The target is DNA polymerase subunit beta from Okeania sp. SIO2B3, possibly just one domain of it.

Target sequence: MLREQQKVNLKVILAERLKISYSEIAEFCQRWNITELALFGSVLQEDFYPNSDVDILVVYEPYCQLTLSKLLHMQEELETKFGRAVDLVEKAMIKNPYRLSNILKTYQVIYAKQ

Starting binder: NEKIEEIEEKVKEKLEEVLDEPDKLYPLLRKILEEIDDEEAQAIAAEAIKLLREEKKKHEKGSPEYKFLEKLEKFLKRHFLDKDDQ

Computed backbone of the complex, before any changes:
């Protein structure tokens, strides 16, 4: 009951809050070597406001060479697309197990490589 | 005390290295994370953020340097600090 009352439909979130399609997300992930991309935080809740950040959890291809400039470019691309600040977080770099567990209880995967 | 000062000096040295070569940050973090636990990572991140905030004050808001420092601060907060814990 609480989950249904507190969660907004994922199709509505993508179409209305983020203005992006599943295929656009898949293209983004393929270009940036992301194997899984998920939404978490307030973007999934009814209390999402015009100035709310979009929290995104990602998993990269194994051995993908990342640089800070690539990460910042990737985040900036999403911010331009969404018209909102984006917090791009790598799942493997979350050292706090309590924080990770809380994210994983409520997150919604929107891209996963087959 | 003496351990706190040691951590602060190490963080200052690593921060200067990253500011000189920003693209080294991610490989450096991956290497470091193999060797430290969560409490040490949180302490290092907290000190780095403190130093980044002081460094930002030296730069004009909107400058490339300021924007880079702001993004680095946000990256550290998002990966190593819990929003609820500070």
């Amino acid at each position: 009951m609480l989950r249904e009352q507190q969660k907004v439909n994922l199709k509505v979130i993508l179409a209305e809050r983020l203005k992006i399609s599943y295929s656009e997300i898949a293209e983004f992930c393929q270009r940036w070597n992301i194997t899984e991309l998920a939404l978490f935080g307030s973007v999934l809740q009814e209390d999402f406001y015009p100035n709310s950040d979009v929290d995104i959890l990602v998993v990269y291809e194994p051995y993908c060479q990342l640089t800070l400039s690539k990460l910042l470019h990737m985040q900036e691309e999403l911010e331009t697309k969404f018209g909102r600040a984006v917090d791009l977080v790598e799942k493997a770099m979350i050292k706090n197990p309590y924080r990770l567990s809380n994210i994983l209880k409520t997150y919604q995967v929107i891209y996963a490589k087959q | 005390n003496e351990k706190i000062e040691e951590i602060e000096e190490k963080v200052k040295e690593k921060l200067e290295e990253v500011l000189d070569e920003p693209d080294k940050l991610y490989p450096l973090l991956r290497k470091i994370l193999e060797e430290i636990d969560d409490e040490e990572a949180q302490a290092i991140a907290a000190e780095a953020i403190k130093l980044l905030r002081e460094e930002k004050k030296k730069h004009e808001k909107g400058s490339p340097e300021y924007k880079f420092l702001e993004k680095l601060e946000k990256f550290l907060k998002r990966h190593f600090l819990d929003k609820d814990d500070q």

Every structure and binding outcome here comes from computation, and none has been measured in an experiment.

The first variant carries K74R, in the binder's fourth helix. For binding to the target, this replacement is predicted to be beneficial. Lys74 forms a salt bridge with the target's Asp87, and arginine keeps it, so the contacts alone do not explain the gain. Arginine's broad, flat guanidinium group may simply pair better with a carboxylate. This variant becomes the template, the best design so far and the base for the next replacement.

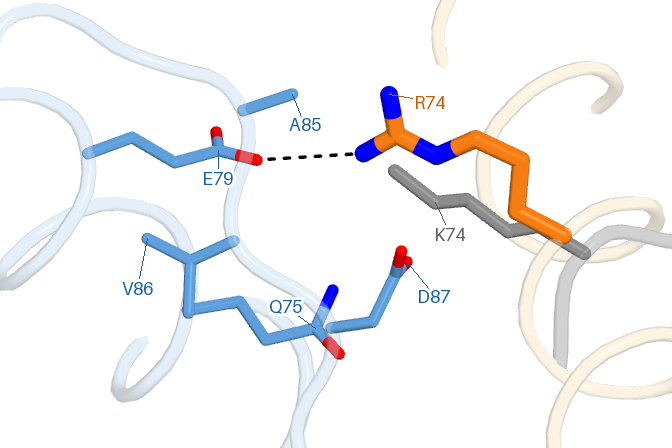
K74R near the target's Glu79, Val86 and Asp87, with the old side chain in gray, the new one in orange and target residues in blue. Only one of the repeated predictions is pictured each time, with dashes for its possible hydrogen bonds; only those that persist from model to model count as bonds in the text.

The binder bearing K71T, one helical turn away, is expected to stick to the target better than the template. Lys71 packs against the target's Leu72 and forms a salt bridge with its Glu79. Threonine gives up that bridge but nestles against the target's Leu68, Leu71 and Leu72, suggesting that a compact side chain suits this greasy patch better than a long, charged one. Among other shifts, the binder's Lys67 gains a salt bridge to the target's Glu76, while its Tyr26 loses touch with the target's Met93. K71T joins the template.

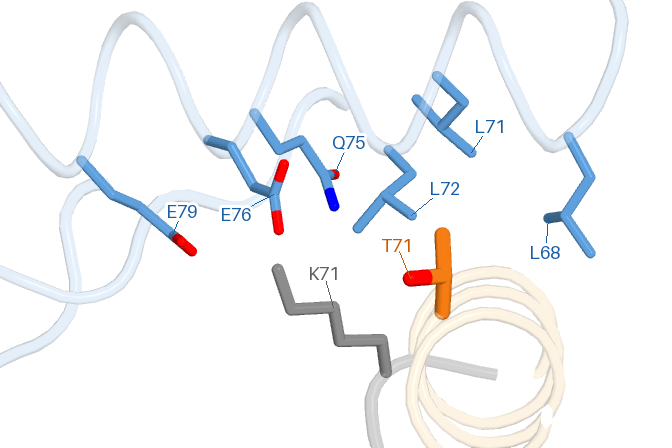
K71T with the target's Leu68, Leu71, Leu72 and Glu79.

The predicted affinity of the R74H variant, set against the template, comes out far behind. In the current template, Arg74 bridges to both Glu79 and Asp87 on the target and hydrogen-bonds to the backbone of its Val86. With histidine, the binder has no reliable modelled position on the target. Shorter and mostly uncharged, histidine probably cannot serve this acidic site.

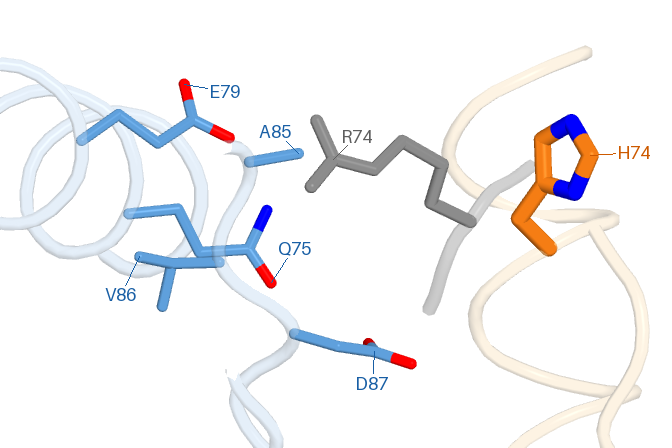
R74H with the target's Glu79, Val86 and Asp87.

Once R74N is made, the binder is expected to grip the target far more loosely than the template does. Again no trustworthy complex emerges. Asparagine can donate hydrogen bonds, but it lacks arginine's reach and charge, so polarity alone seems insufficient. Arg74 stays.

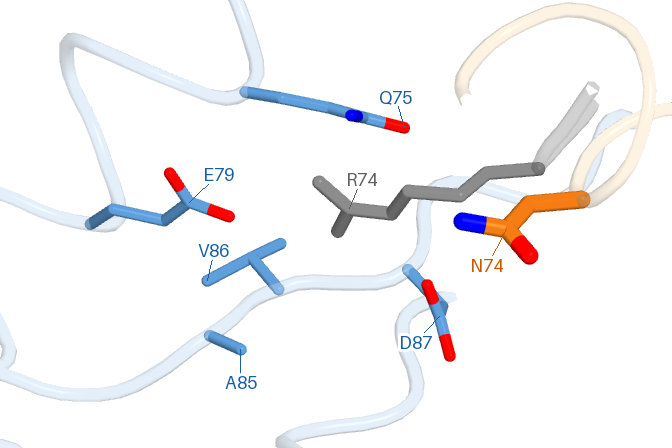
R74N beside the target's Glu79, Val86 and Asp87.

D38M, in the binder's third helix, is predicted to be detrimental to binding. Aspartate and methionine both rest against the target's Lys95 and Asn96, but methionine removes a negative charge near that lysine, which may be the cost. Farther off, the binder's Asp82 trades a salt bridge with the target's Arg99 for a hydrogen bond to Asn96. The template keeps Asp38.

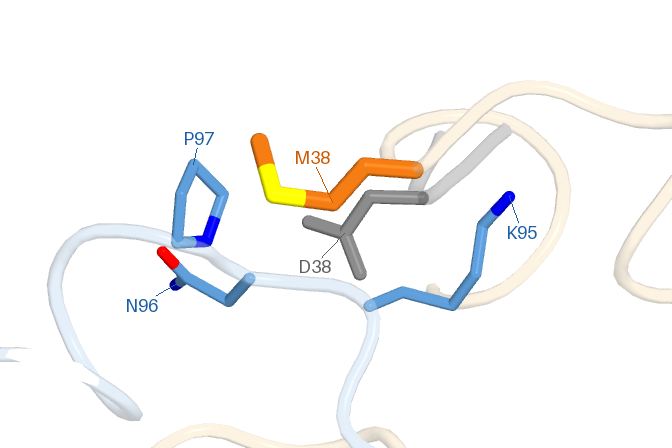
D38M with the target's Lys95, Asn96 and Pro97.

With F68L, back in the fourth helix, the binder is modelled as sticking better than the template. Phe68 lies against the target's Ser69 and Leu72. Leucine keeps both and also reaches the target's own Leu68, so the smaller, branched side chain appears to fit more snugly among the leucines than a rigid ring. The binder's Lys67 also settles against the target's Leu72, although its Asp23 loses a hydrogen bond to Ser69. F68L is carried forward.

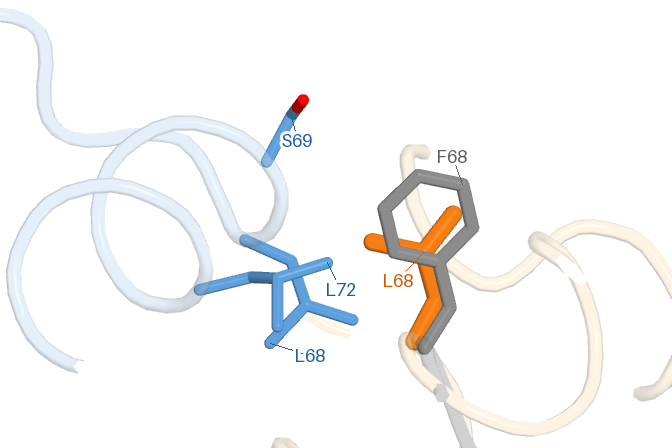
F68L with the target's Leu68, Ser69 and Leu72.

The computed affinity of the D85A variant comes out about even with the template's. Position 85 lies in the binder's C-terminal tail, and neither aspartate nor alanine makes a lasting contact with the target. This charge seems to matter little, and the template is unchanged.

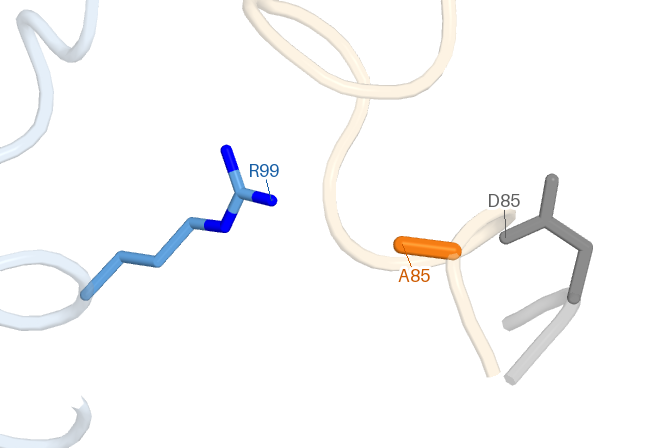
D85A and the target's Arg99, with the old binder laid onto the new pose.

Once R53E is made, the binder is expected to grip about as tightly as the template does. Neither side chain at this third-helix position engages the target, which probably explains why even a charge reversal passes unnoticed. The replacement is not kept.

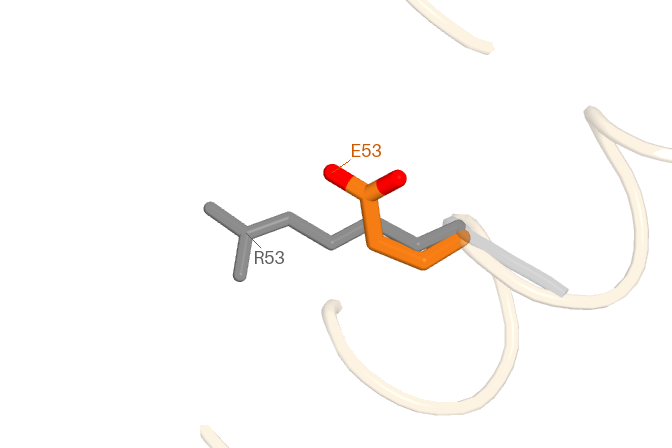
R53E, with no target residue close enough to be drawn.

For binding, D37W is predicted to be strongly detrimental. Asp37, in the loop between the binder's second and third helices, only grazes the target's Lys95. Tryptophan packs against both Lys95 and Asn96, but the binder's Ala41 loses its contact with Lys95 and its Leu68 loses Ser69. The bulky ring may unsettle the fit, and the lost negative charge may count too. Asp37 stays.

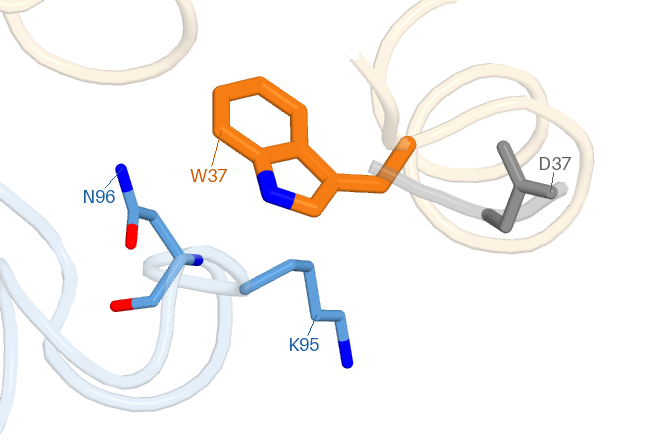
D37W with the target's Lys95 and Asn96.

The binder bearing K67F is expected to stick far worse than the template. Lys67, in the fourth helix, does two jobs: its hydrocarbon stem lies on the target's Leu72 and its charged tip pairs with Glu76. With phenylalanine, the binder finds no convincing placement. A ring might suit the leucine, but it cannot replace the salt bridge, a likely reason for the drop.

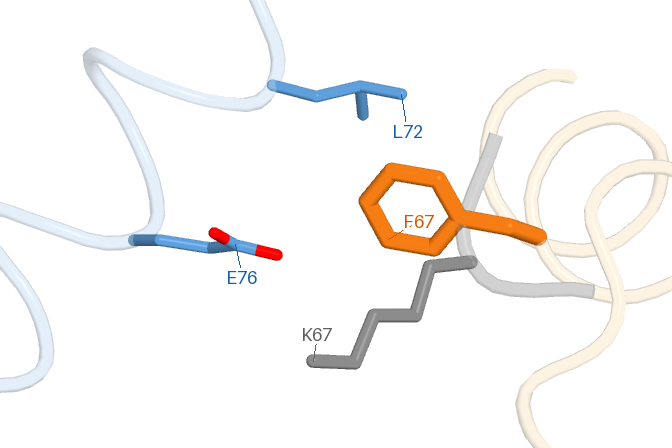
K67F with the target's Leu72 and Glu76.

In predicted affinity, the R74Y variant falls behind the template. Tyrosine holds no steady contact with the target, so arginine's links to Glu79, Asp87 and Val86 all disappear. The binder's Arg78 picks up hydrogen bonds to the target's Gln75 and the Val86 backbone, but loses its salt bridge with Asp55. That rearrangement apparently cannot make up for the missing charge at position 74.

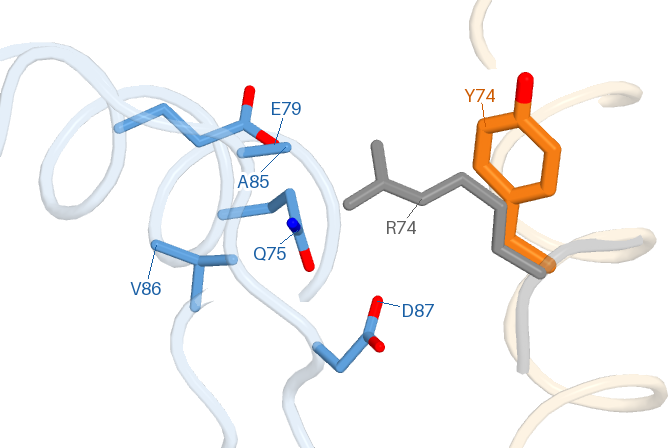
R74Y with the target's Gln75, Glu79, Val86 and Asp87.

With D37Q in place, the modelled grip is looser than the template's. Glutamine, like aspartate, only brushes the target's Lys95, and the binder's Asp23 even regains its hydrogen bond to Ser69, so the contacts do not explain the loss. Since tryptophan also does worse here, aspartate may contribute through its charge near Lys95 or by shaping the loop that leads into the third helix.

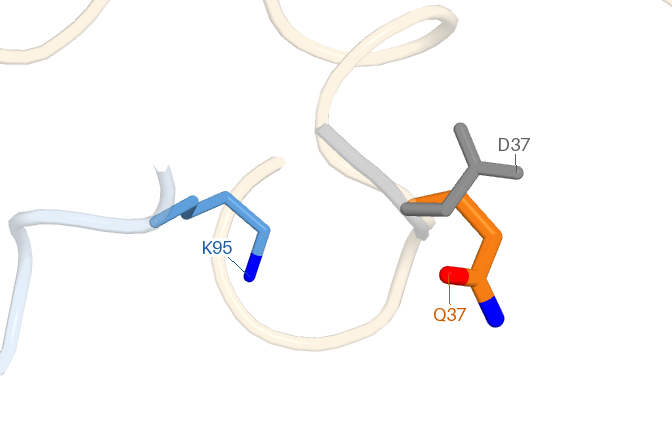
D37Q beside the target's Lys95.

I36E, next door in the same loop, is predicted to harm binding badly. Ile36 hydrogen-bonds to the target's Lys95 through its backbone, which glutamate could in principle also do, yet the variant yields no dependable complex. The isoleucine side chain may anchor the loop against the binder's own core, a job poorly suited to a charged residue.

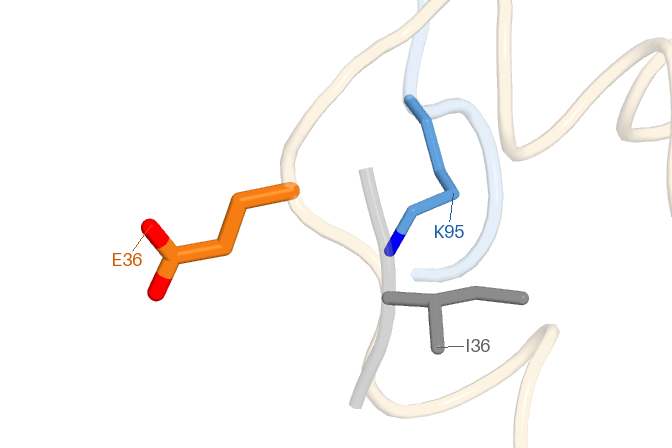
I36E and the target's Lys95, with the variant laid onto the earlier design's pose.

The binder carrying H79K is expected to hold on far worse than the template. His79, in the fourth helix, packs against the target's Val89, Glu90 and Met93. It also hydrogen-bonds to the Glu90 backbone and, through its own backbone, to Arg99. With lysine, no credible binding arrangement appears. Despite the nearby glutamate, this spot seems to need a compact ring that can both pack and hydrogen-bond.

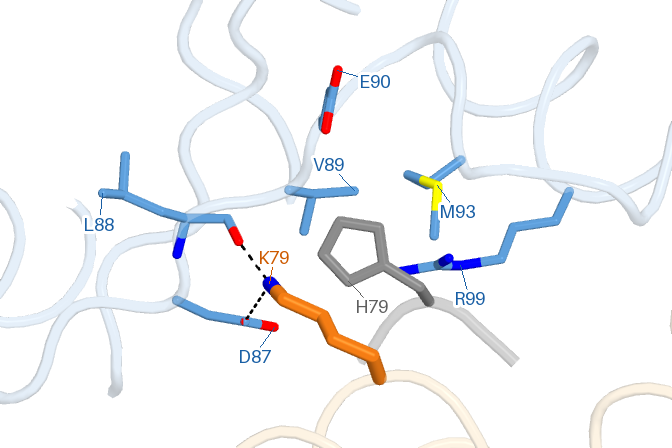
H79K with the target's Val89, Glu90, Met93 and Arg99.

Set against the template, the L33K variant comes out behind in computed affinity. Leu33, in the second helix, makes a backbone hydrogen bond to the target's Lys95. Lysine instead packs on Met93 and Lys95, while the binder's neighboring Glu34 loses its hold on both. A few contacts appear elsewhere, but placing a positive charge beside Lys95 and disturbing the backbone bonds to it probably costs more.

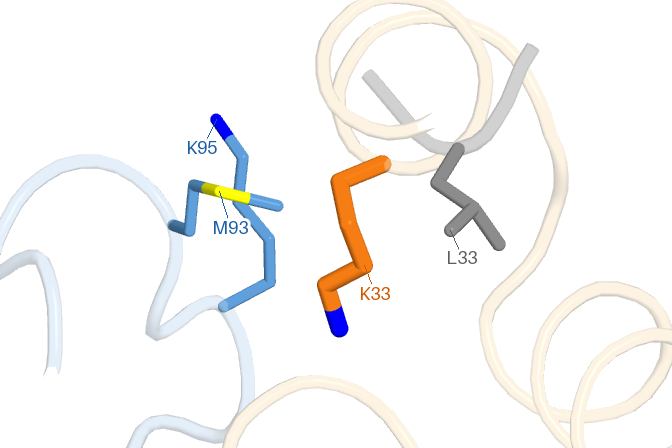
L33K with the target's Met93 and Lys95.

Once R74F is made, the binder is predicted to grip more loosely than the template does. Like tyrosine, phenylalanine forms no lasting contact in place of arginine's, and the binder's Arg78 again loses the target's Asp55. The binder's Leu68 and Phe75 also slip off the target's Leu72 and Leu71, respectively. Both of these rings cost less than histidine or asparagine, but all the results here point to a need for a long, positive side chain.

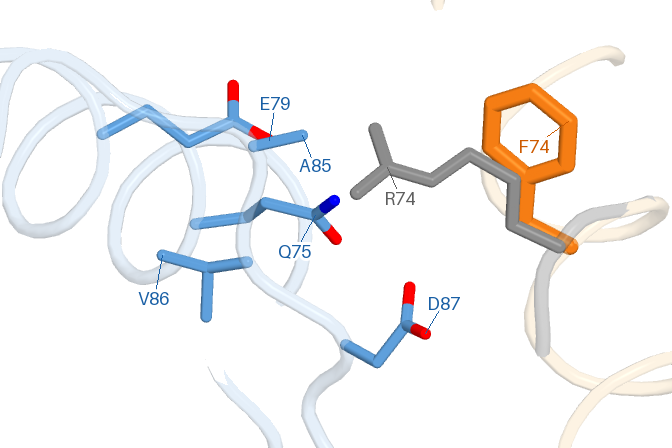
R74F with the target's Glu79, Val86 and Asp87.

A41D, in the third helix, is computed to be severely detrimental. Ala41 packs against the target's Lys95. Aspartate keeps that contact and adds a salt bridge, but the binder's Asp38 and Phe80 both lose their packing on the same lysine. The likely lesson is that a new charge pair in a tight spot can be worth less than the packing it displaces.

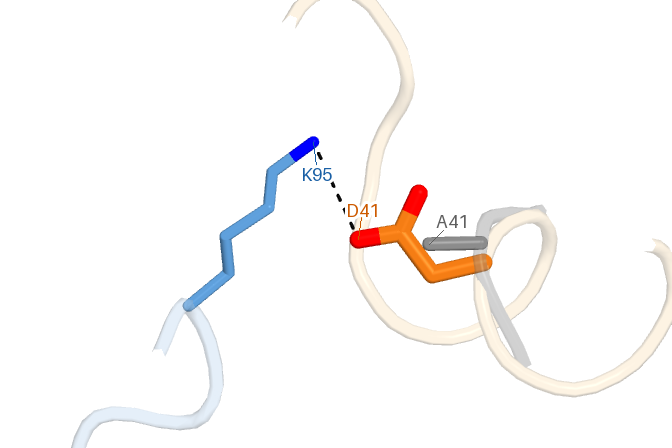
A41D beside the target's Lys95.

The binder bearing F75Y, in the fourth helix, is expected to stick less well than the template. Both rings pack on the target's Leu71, and the binder's Asp23 regains its hydrogen bond to Ser69, so the contacts offer no clear cause. The added hydroxyl may be partly buried without a partner. Phe75 stays.

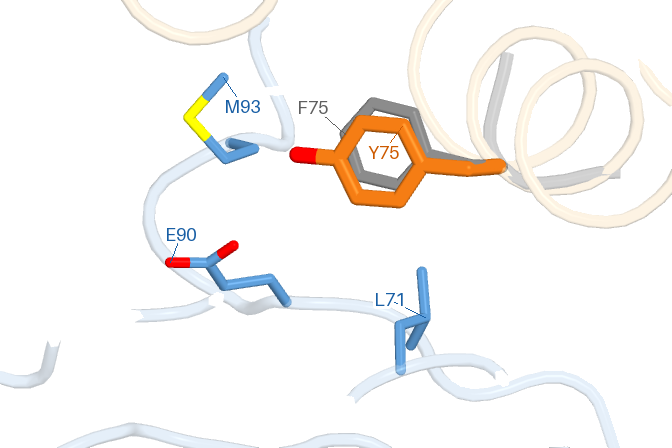
F75Y with the target's Leu71, Glu90 and Met93.

The best design overall is K74R+K71T+F68L. It is predicted to bind far better than the starting binder, and its interface is modelled with confidence.

Final binder: NEKIEEIEEKVKEKLEEVLDEPDKLYPLLRKILEEIDDEEAQAIAAEAIKLLREEKKKHEKGSPEYKLLETLERFLKRHFLDKDDQ

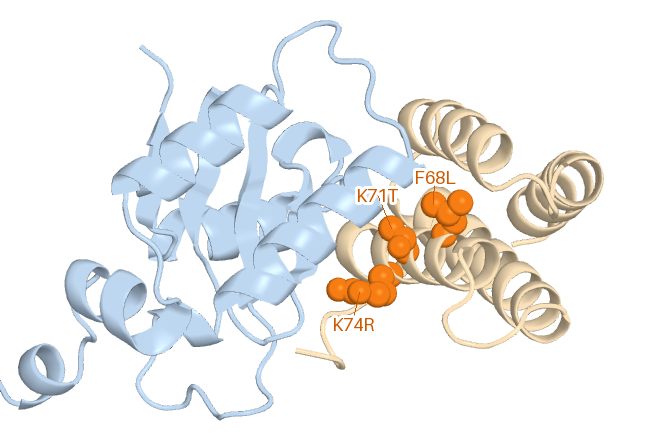
The whole final complex, with the target in pale blue, the binder in pale orange and the side chains that differ from the start as orange spheres.

The predictions favor a binder whose fourth helix matches the target's alternating greasy and acidic patches. Against the target's Leu68, Leu71 and Leu72, they prefer leucine at binder position 68, compact threonine at 71 and phenylalanine without a hydroxyl at 75. Beside these, they favor long, positive side chains: Lys67 for the target's Glu76, and Arg74 for its Glu79 and Asp87. Position 79 does much better with histidine than lysine against the target's Val89, Glu90 and Met93. The binder's Tyr26, Arg30 and Arg78 also contribute modelled contacts, though none was varied.

Around the target's Lys95, the predictions favor leaving the binder's arrangement intact: hydrophobic Leu33 and Ile36, acidic Asp37 and Asp38, and small Ala41. Positions 53 and 85, which make no steady contact, tolerate the changes tried. The things to avoid are neutral residues at 67 or 74, added bulk or lost charge at 37 and 38, and new charges at 33, 36 or 41, even where they promise a salt bridge.